Scientist: The target is an addiction module killer protein, and the binder is an 85-residue minibinder.

Target sequence: MVVTFEKEYLRDLYEKGISPDKKHRFQPEIIKNYIRRIKTLEEADEIEDLFSINSLNYEILTGDKQGISSIRVNNQYRIEFTVTHQESEPVITVCNILELSNHYK

Starting binder: SPLERFLGIVDGLFKKFEAFLEDAAKRGSLSEGERYARALFKQLRRYMRKVLGDDEDRRIAREKLDRLEAEAERLIAEAYRRAAQ

Predicted complex (target, then binder):
């Protein structure tokens, strides 16, 4: 699927393995798992391919974040993203990465 | 026809890629343009095989996709050259 990034730190983590943003400093293991998860999104053909990958724990959030998709990085962190289909047909799927968020904060 | 609809969709999606690449160049992130192109053509070939059953239609569509992928590579290379100036 196509992956895009809403915030620069999300792109920097994927491309550079670090974030210069002091507010978005993560332990190296979290960054490694984040990169692996983004690669999984890029390699998937459609969102439904994620349902069978138990470690991702794919879910659509509710409440204030209704309609936002989530996959786990670990027990503490998750990737939040939107899923958009181009045109009225599902020809291409875009995952726009919104946040690498602390699940407990 | 199914082929004409497919080719029209492909043309529309290629224009969206061109706009995305231009914006990625302004952000200094041409690697996003490269990844976008790779994912786009992977999905377009999957869509071609899903919606076109006729062998001649698939041949025409594949030739179109090969030409557009080569054009995407040229546009990306040009964007890198401009960024290096």
């Amino acid at each position: 699927m196509v992956v895009t990034f809403e915030k620069e730190y999300l792109r920097d983590l994927y491309e550079k393995g670090i974030s210069p943003d002091k507010k978005h400093r993560f332990q190296p293991e979290i960054i490694k798992n984040y990169i692996r998860r983004i690669k999984t999104l890029e390699e998937a053909d459609e969102i439904e391919d994620l349902f069978s990958i138990n470690s991702l724990n794919y879910e659509i959030l509710t409440g204030d974040k209704q309609g936002i998709s989530s996959i786990r990085v670990n027990n503490q962190y998750r990737i939040e993203f939107t899923v958009t289909h181009q045109e009225s047909e599902p020809v291409i799927t875009v995952c726009n990465i919104l946040e690498l968020s602390n699940h407990y904060k | 026809s199914p082929l004409e609809r497919f080719l029209g969709i492909v043309d529309g999606l290629f224009k969206k890629f061109e706009a995305f690449l231009e914006d990625a160049a302004k952000r200094g992130s041409l690697s996003e343009g490269e990844r976008y192109a790779r994912a786009l053509f992977k999905q377009l070939r999957r869509y071609m095989r899903k919606v076109l059953g006729d062998d001649e239609d698939r041949r025409i569509a594949r030739e179109k996709l090969d030409r557009l992928e080569a054009e995407a590579e040229r546009l990306i290379a040009e964007a890198y050259r401009r960024a290096a100036q």

Where do they meet?

Colleague: Two binder helices cover the target's N-terminal strand around Val2 and Thr4, a helix bearing Arg11 and Glu15, an acidic patch around Asp45, and the loop from Gln86 to Ile92. All structures and binding effects here are computed, so they would need confirming by experiment.

Scientist: Binder Gln43, on the second helix, rests against target Ile92 and hydrogen-bonds to the Thr93 backbone. Does Q43M favour binding or disfavour it?

Colleague: Neither, the predictions suggest. Methionine gives up the hydrogen bond but touches target Pro90 as well as Ile92, perhaps an even trade. The starting design stays.

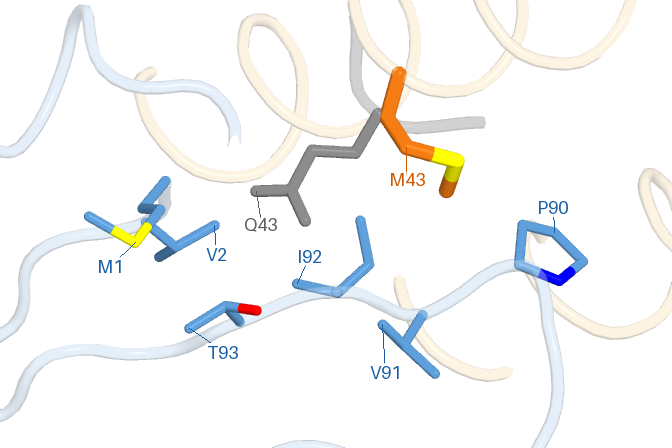
Q43M near target Pro90, Ile92 and Thr93, with the old side chain gray, the new one orange and target residues blue. In every panel, a dashed line is a polar contact in that particular model; the discussion ignores those that don't recur across predictions.

Scientist: Binder Ala39, a turn earlier, touches target Val2. After A39H, does the binder bind more or less avidly?

Colleague: Far more avidly, by prediction. The binder shifts, and histidine reaches target Met1, Val2 and Ile92, probably filling space that alanine leaves empty. This becomes the best design so far.

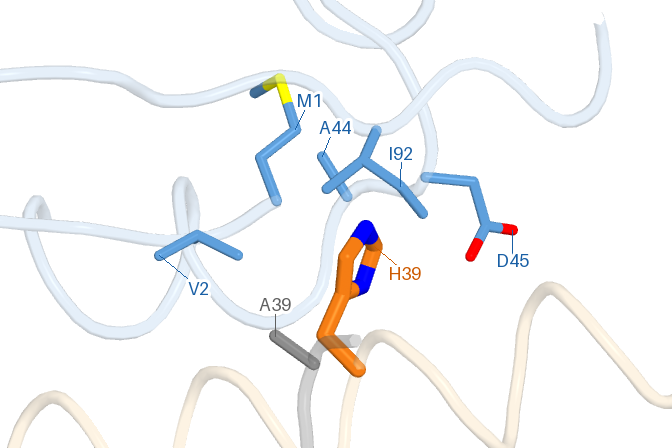
A39H beside target Met1, Val2 and Ile92.

Scientist: Binder Ser31 hydrogen-bonds to target Glu15. Does S31Y+H39R, which also replaces that histidine, make the binder stickier?

Colleague: No, it is predicted to be far less sticky, with no reliable placement on the target. Arginine may fit poorly where the ring sits, but the bulky tyrosine could also be responsible.

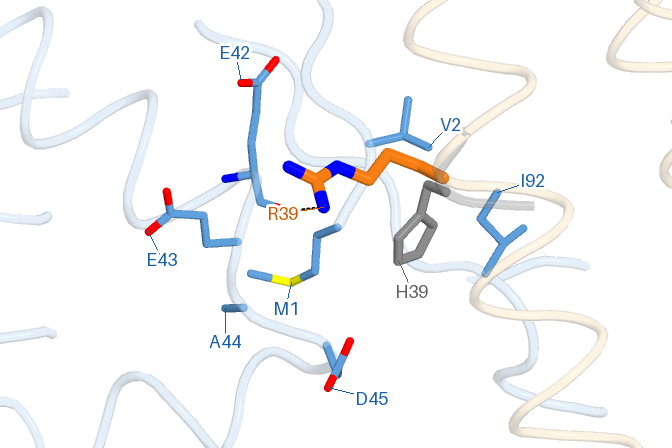
H39R, from S31Y+H39R, with target Met1, Val2, Asp45 and Ile92.

Scientist: Binder Arg35 forms salt bridges with target Glu15 and Glu42. Is R35W+H39V a gain-of-affinity pair?

Colleague: No, predicted affinity falls sharply, and the bound arrangement is uncertain. Tryptophan lacks the charge for those bridges and valine lacks histidine's reach, so either could hurt.

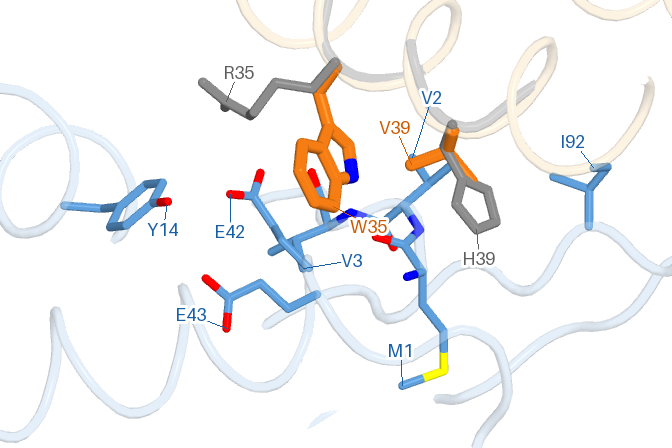
R35W+H39V laid onto the earlier design's pose, near target Val2, Tyr14 and Glu42.

Scientist: Binder Tyr47, on the second helix, lies against target Glu89 and Pro90. Does the Y47K variant improve binding?

Colleague: No, it is a large predicted regression. Lysine touches the same residues and even adds a salt bridge to Glu89, which suggests that charge cannot replace the broad aromatic surface.

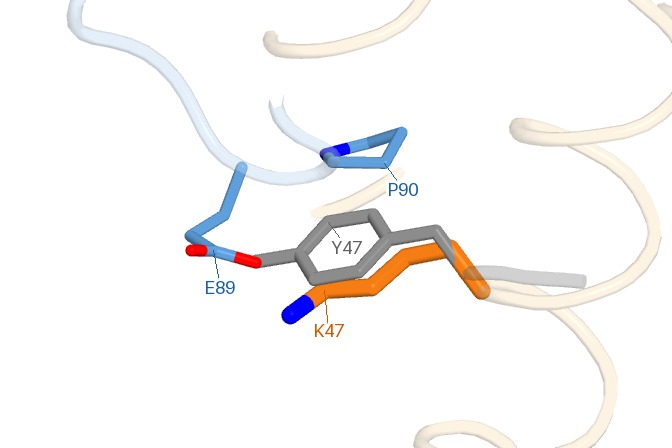
Y47K beside target Glu89 and Pro90.

Scientist: Binder Phe20, on the first helix, meets target Thr4. Does F20N+Y47F, changing that tyrosine too, favour binding or disfavour it?

Colleague: It strongly disfavours modelled binding, leaving no dependable complex. Asparagine removes a nonpolar ring and phenylalanine removes tyrosine's hydroxyl, but their effects cannot be separated here.

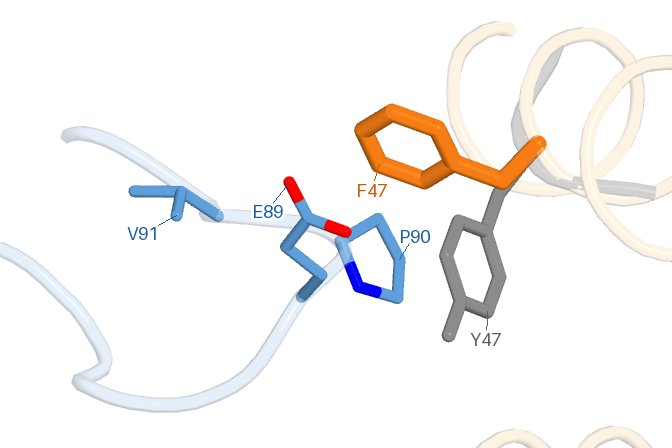
Y47F, from F20N+Y47F, laid onto the earlier design's pose near target Glu89, Pro90 and Val91.

Scientist: Binder Tyr36 nestles against target Val2 and Ile92. After Y36I+Y47K, is binding more or less avid?

Colleague: Much less avid in the predictions, with no clear docking position. Y47K is already damaging alone, so this says little about isoleucine at 36.

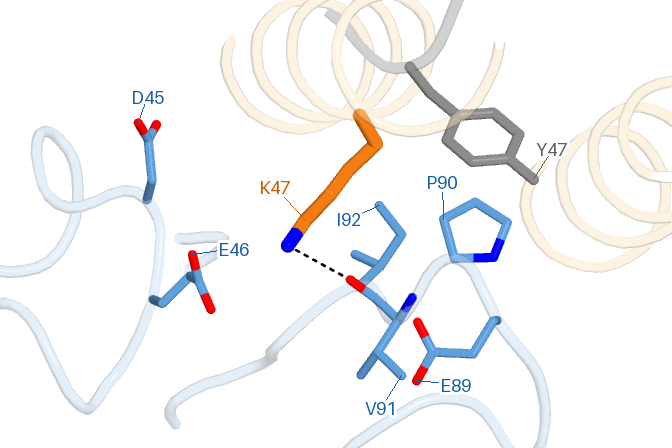
Y47K, from Y36I+Y47K, with target Glu89, Pro90 and Ile92.

Scientist: On the binder's first helix, Leu13 touches target Pro90, and Phe20 target Thr4. Does L13F+F20H make the binder stickier?

Colleague: No, it is expected to be far less sticky, and its contacts are unresolved. Extra bulk at 13 or a more polar ring at 20 might disturb the fit.

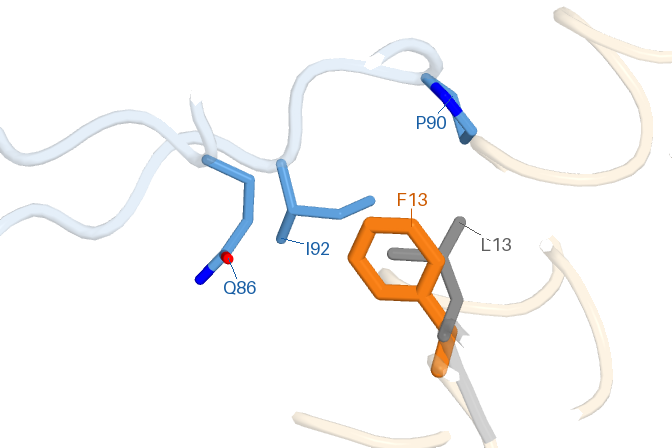
L13F, from L13F+F20H, near target Gln86, Pro90 and Ile92.

Scientist: At those same positions, does L13P+F20R bring a gain of affinity?

Colleague: No, computed affinity drops steeply, and no trustworthy complex emerges. Proline tends to break helices, and arginine puts charge in place of a nonpolar contact. Either might explain it.

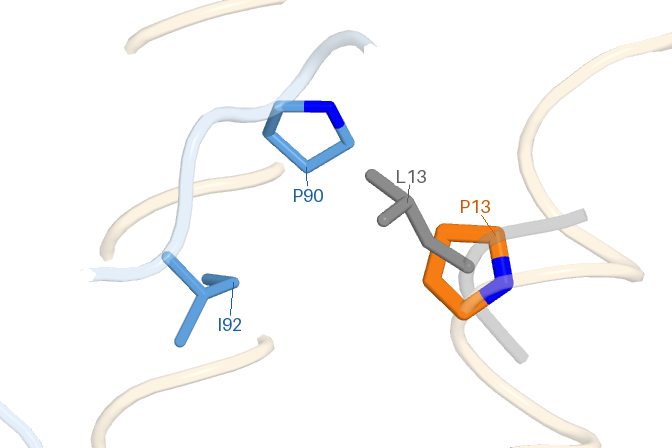
L13P, from L13P+F20R, near target Pro90 and Ile92.

Scientist: Binder Lys16, also on the first helix, hydrogen-bonds to target Gln86. Is the K16H variant an improvement?

Colleague: No, a predicted regression. Histidine makes no lasting target contact, and its shorter, stiffer side chain may sit awkwardly beside this loop.

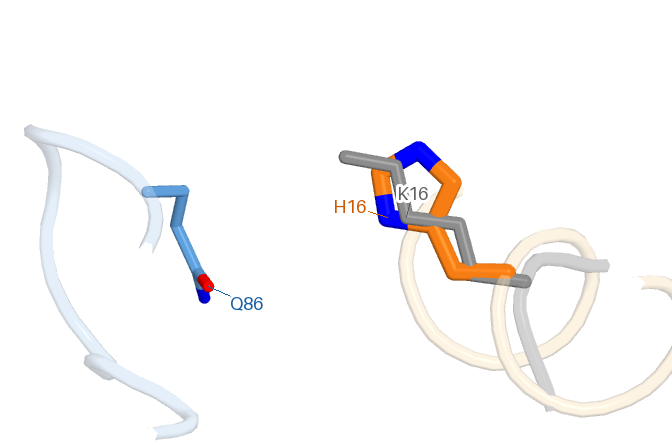
K16H beside target Gln86.

Scientist: Binder Arg46, on the second helix, leans on target Asp45 and forms a salt bridge with it. Does R46K favour binding or disfavour it?

Colleague: Neither, as modelled. Lysine loses the packing but keeps the bridge, so positive charge seems sufficient. Arginine stays in the best design so far.

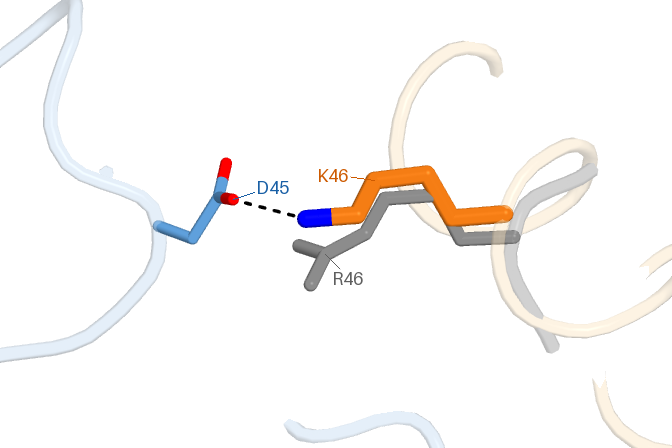
R46K beside target Asp45.

Scientist: Binder Asp23, on the first helix, has no persistent target contact. After D23N+R46K, does the binder hold on more or less avidly?

Colleague: Apparently neither; predicted binding looks unchanged. Asparagine also stays clear of the target, and lysine again pairs with target Asp45. Neither substitution is kept.

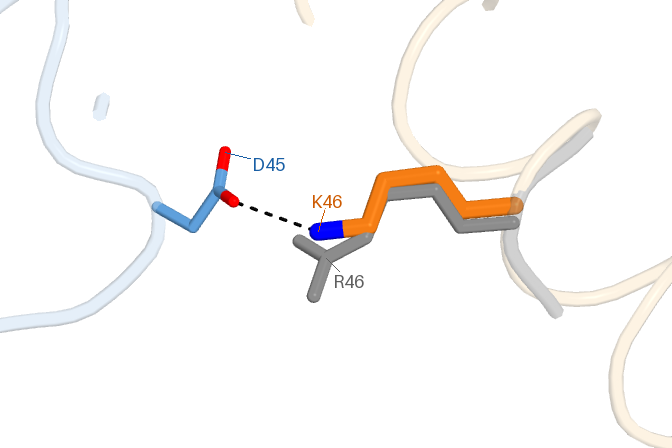
R46K, from D23N+R46K, beside target Asp45.

Scientist: Binder Lys50, further along the second helix, forms a salt bridge with target Glu89. Does K50I make the binder stickier?

Colleague: No, less sticky, by prediction. Isoleucine does not engage the target, and the lost charge pairing is a plausible cause.

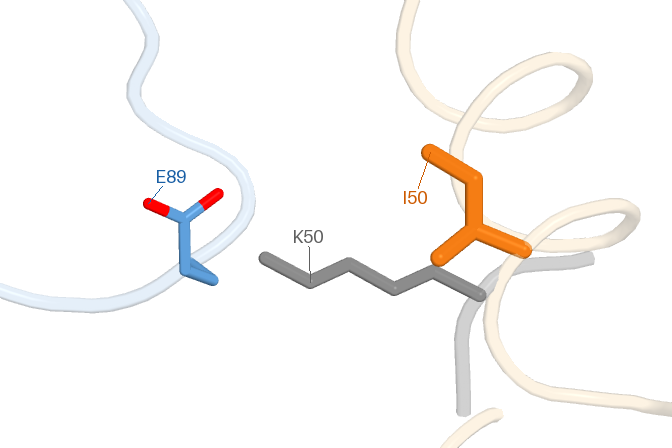
K50I near target Glu89.

Scientist: Binder Gln43 now hydrogen-bonds to target Asp45 and touches Ile92, while binder Arg46 pairs with that same aspartate. Is Q43M+R46K a gain-of-affinity combination?

Colleague: Yes, predicted affinity improves. Methionine lies against target Asp45 and Ile92, lysine keeps the bridge, and binder His39 gains contact with Asp45. Each substitution looks neutral alone, though Q43M is only seen alone without His39, so the gain may depend on the pairing or on that histidine. Both are carried forward.

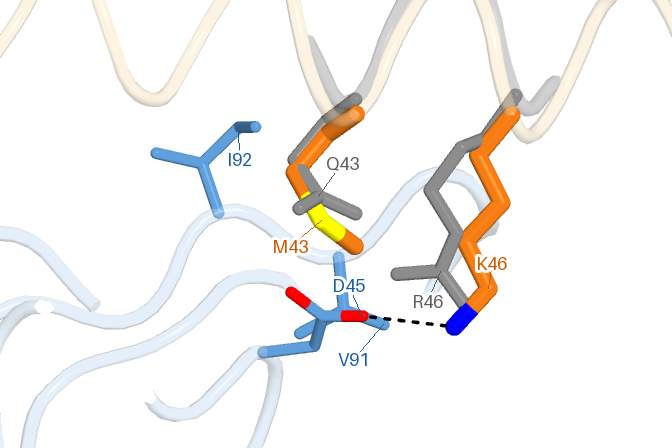
Q43M+R46K with target Asp45, Val91 and Ile92.

Scientist: Binder Leu13 contacts target Pro90, and binder Ser29, in the loop between the helices, contacts target Arg11. Does the L13H+S29A variant represent an improvement?

Colleague: Yes, a predicted improvement. Histidine stays against Pro90 and hydrogen-bonds to the target backbone at Glu89 and Pro90, while alanine only grazes Arg11. Binder Tyr36 gains a hydrogen bond to target Gln86, and binder Met43 reaches Pro90. Against that, binder Lys50 loses its bridge and binder Arg27 nears the like-charged target Arg11. The backbone bonds may outweigh those costs, but neither substitution is isolated. Both join the best design so far.

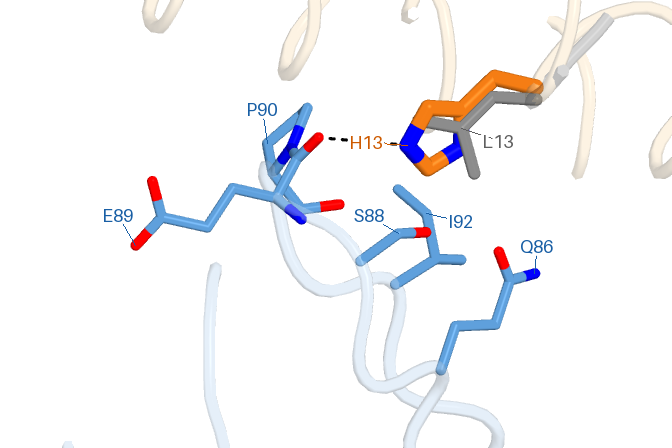
L13H, from L13H+S29A, with target Gln86, Glu89 and Pro90.

Scientist: Binder Lys16 now hydrogen-bonds to target Ser88. Does K16V favour binding or disfavour it?

Colleague: Neither, going by the predictions. Valine only brushes target Gln86, so the hydrogen bond seems dispensable, perhaps because binder His13 now holds that loop. Lysine stays.

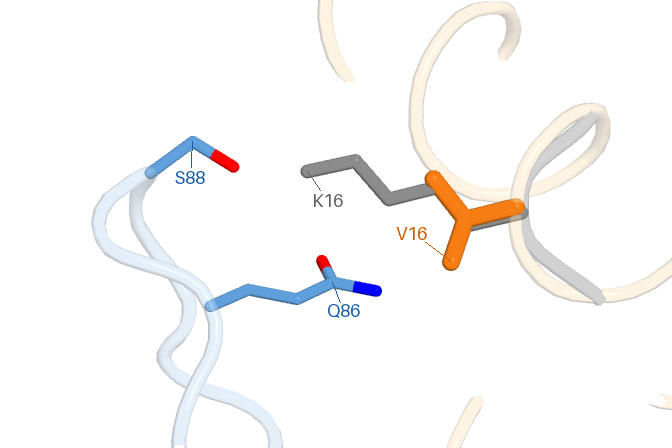
K16V near target Gln86 and Ser88.

Scientist: Binder Glu32, early in the second helix, touches target Thr4, hydrogen-bonds to the Phe5 backbone and forms a salt bridge with Arg11. After E32W, is binding more or less avid?

Colleague: Less avid, as computed. Tryptophan covers target Thr4 and Phe5 but loses the polar links. The backbone of binder Gly28 picks up target Arg11, and the unfavourable approach of binder Arg27 disappears, apparently without making up the loss.

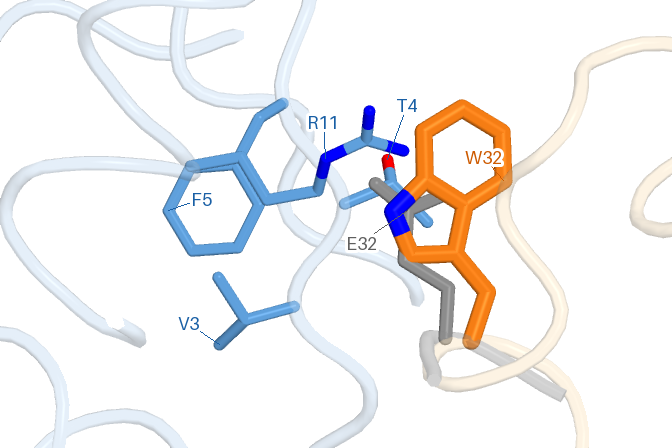
E32W with target Thr4, Phe5 and Arg11.

Scientist: Back at binder Lys16 and its bond to target Ser88, does K16Q make the binder stickier?

Colleague: No, it is predicted to be about equally sticky, and is not kept. Glutamine scarcely reaches target Gln86 and Ser88, again suggesting a tolerant position. The earlier K16H penalty may reflect histidine itself or the different surrounding design.

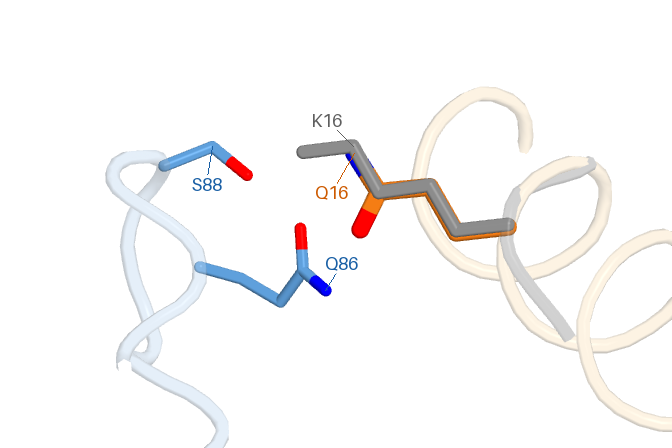
K16Q near target Gln86 and Ser88.

Scientist: Binder His39 sits against target Met1, Val2 and Ile92. Is H39E a gain-of-affinity substitution?

Colleague: No, it reduces predicted affinity. Glutamate still touches Met1 and Val2 and hydrogen-bonds to the Met1 backbone, but it loses Ile92 and brings negative charge near target Asp45. Binder Leu40 and Met43 also lose contact with target Ile92 and Asp45, respectively. Repulsion and looser packing are the likely costs.

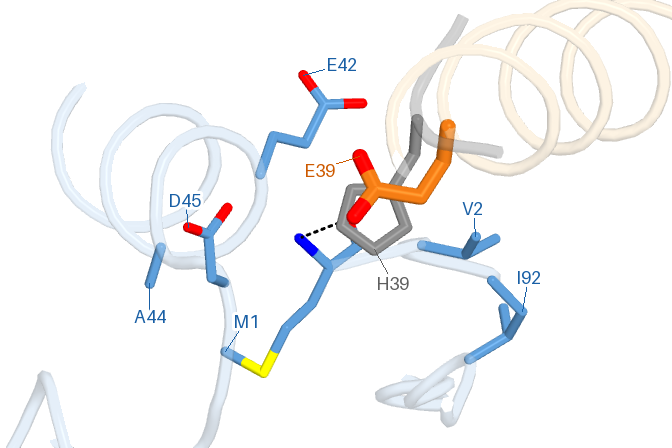
H39E with target Met1, Val2, Asp45 and Ile92.

Scientist: Which design comes out best overall?

Colleague: The one carrying L13H+S29A+A39H+Q43M+R46K, which is predicted to bind far better than the start.

Its sequence: SPLERFLGIVDGHFKKFEAFLEDAAKRGALSEGERYARHLFKMLRKYMRKVLGDDEDRRIAREKLDRLEAEAERLIAEAYRRAAQ

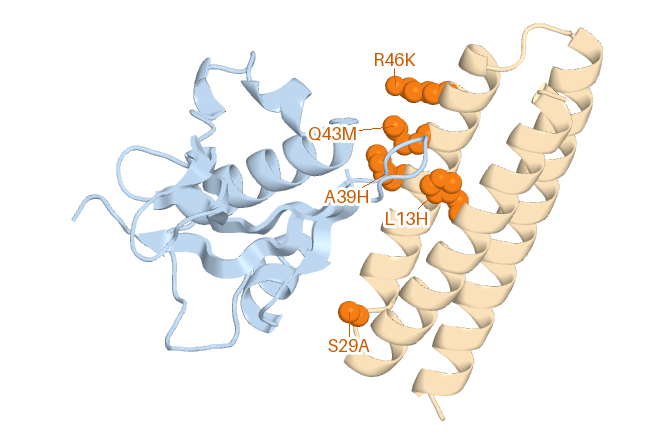
The whole final complex, with the target pale blue, the binder pale orange and side chains that differ from the start as orange spheres.

Scientist: So what does this target want from a binder?

Colleague: The predictions favour a well-packed centre. The clearest case is histidine at binder position 39, against target Met1, Val2 and Ile92, with binder Tyr36, Leu40 and Met43 also gathered around Ile92. At the target's Glu89 and Pro90 they favour tyrosine at 47 and, on the evidence of a paired substitution, a backbone-bonding histidine at 13. Binder Phe20 covers target Thr4 and looks worth keeping, though it is only ever changed alongside another residue.

Around that centre they favour complementary charges: glutamate at 32 for target Arg11, arginine at 35 for target Glu15 and Glu42, and positive side chains at 42 and 46 for target Asp45. Position 16 accepts lysine, valine or glutamine in the final setting. They argue against negative charge at 39, against trading the ring at 47 for a salt bridge, and against replacing a working charge pair with a nonpolar side chain.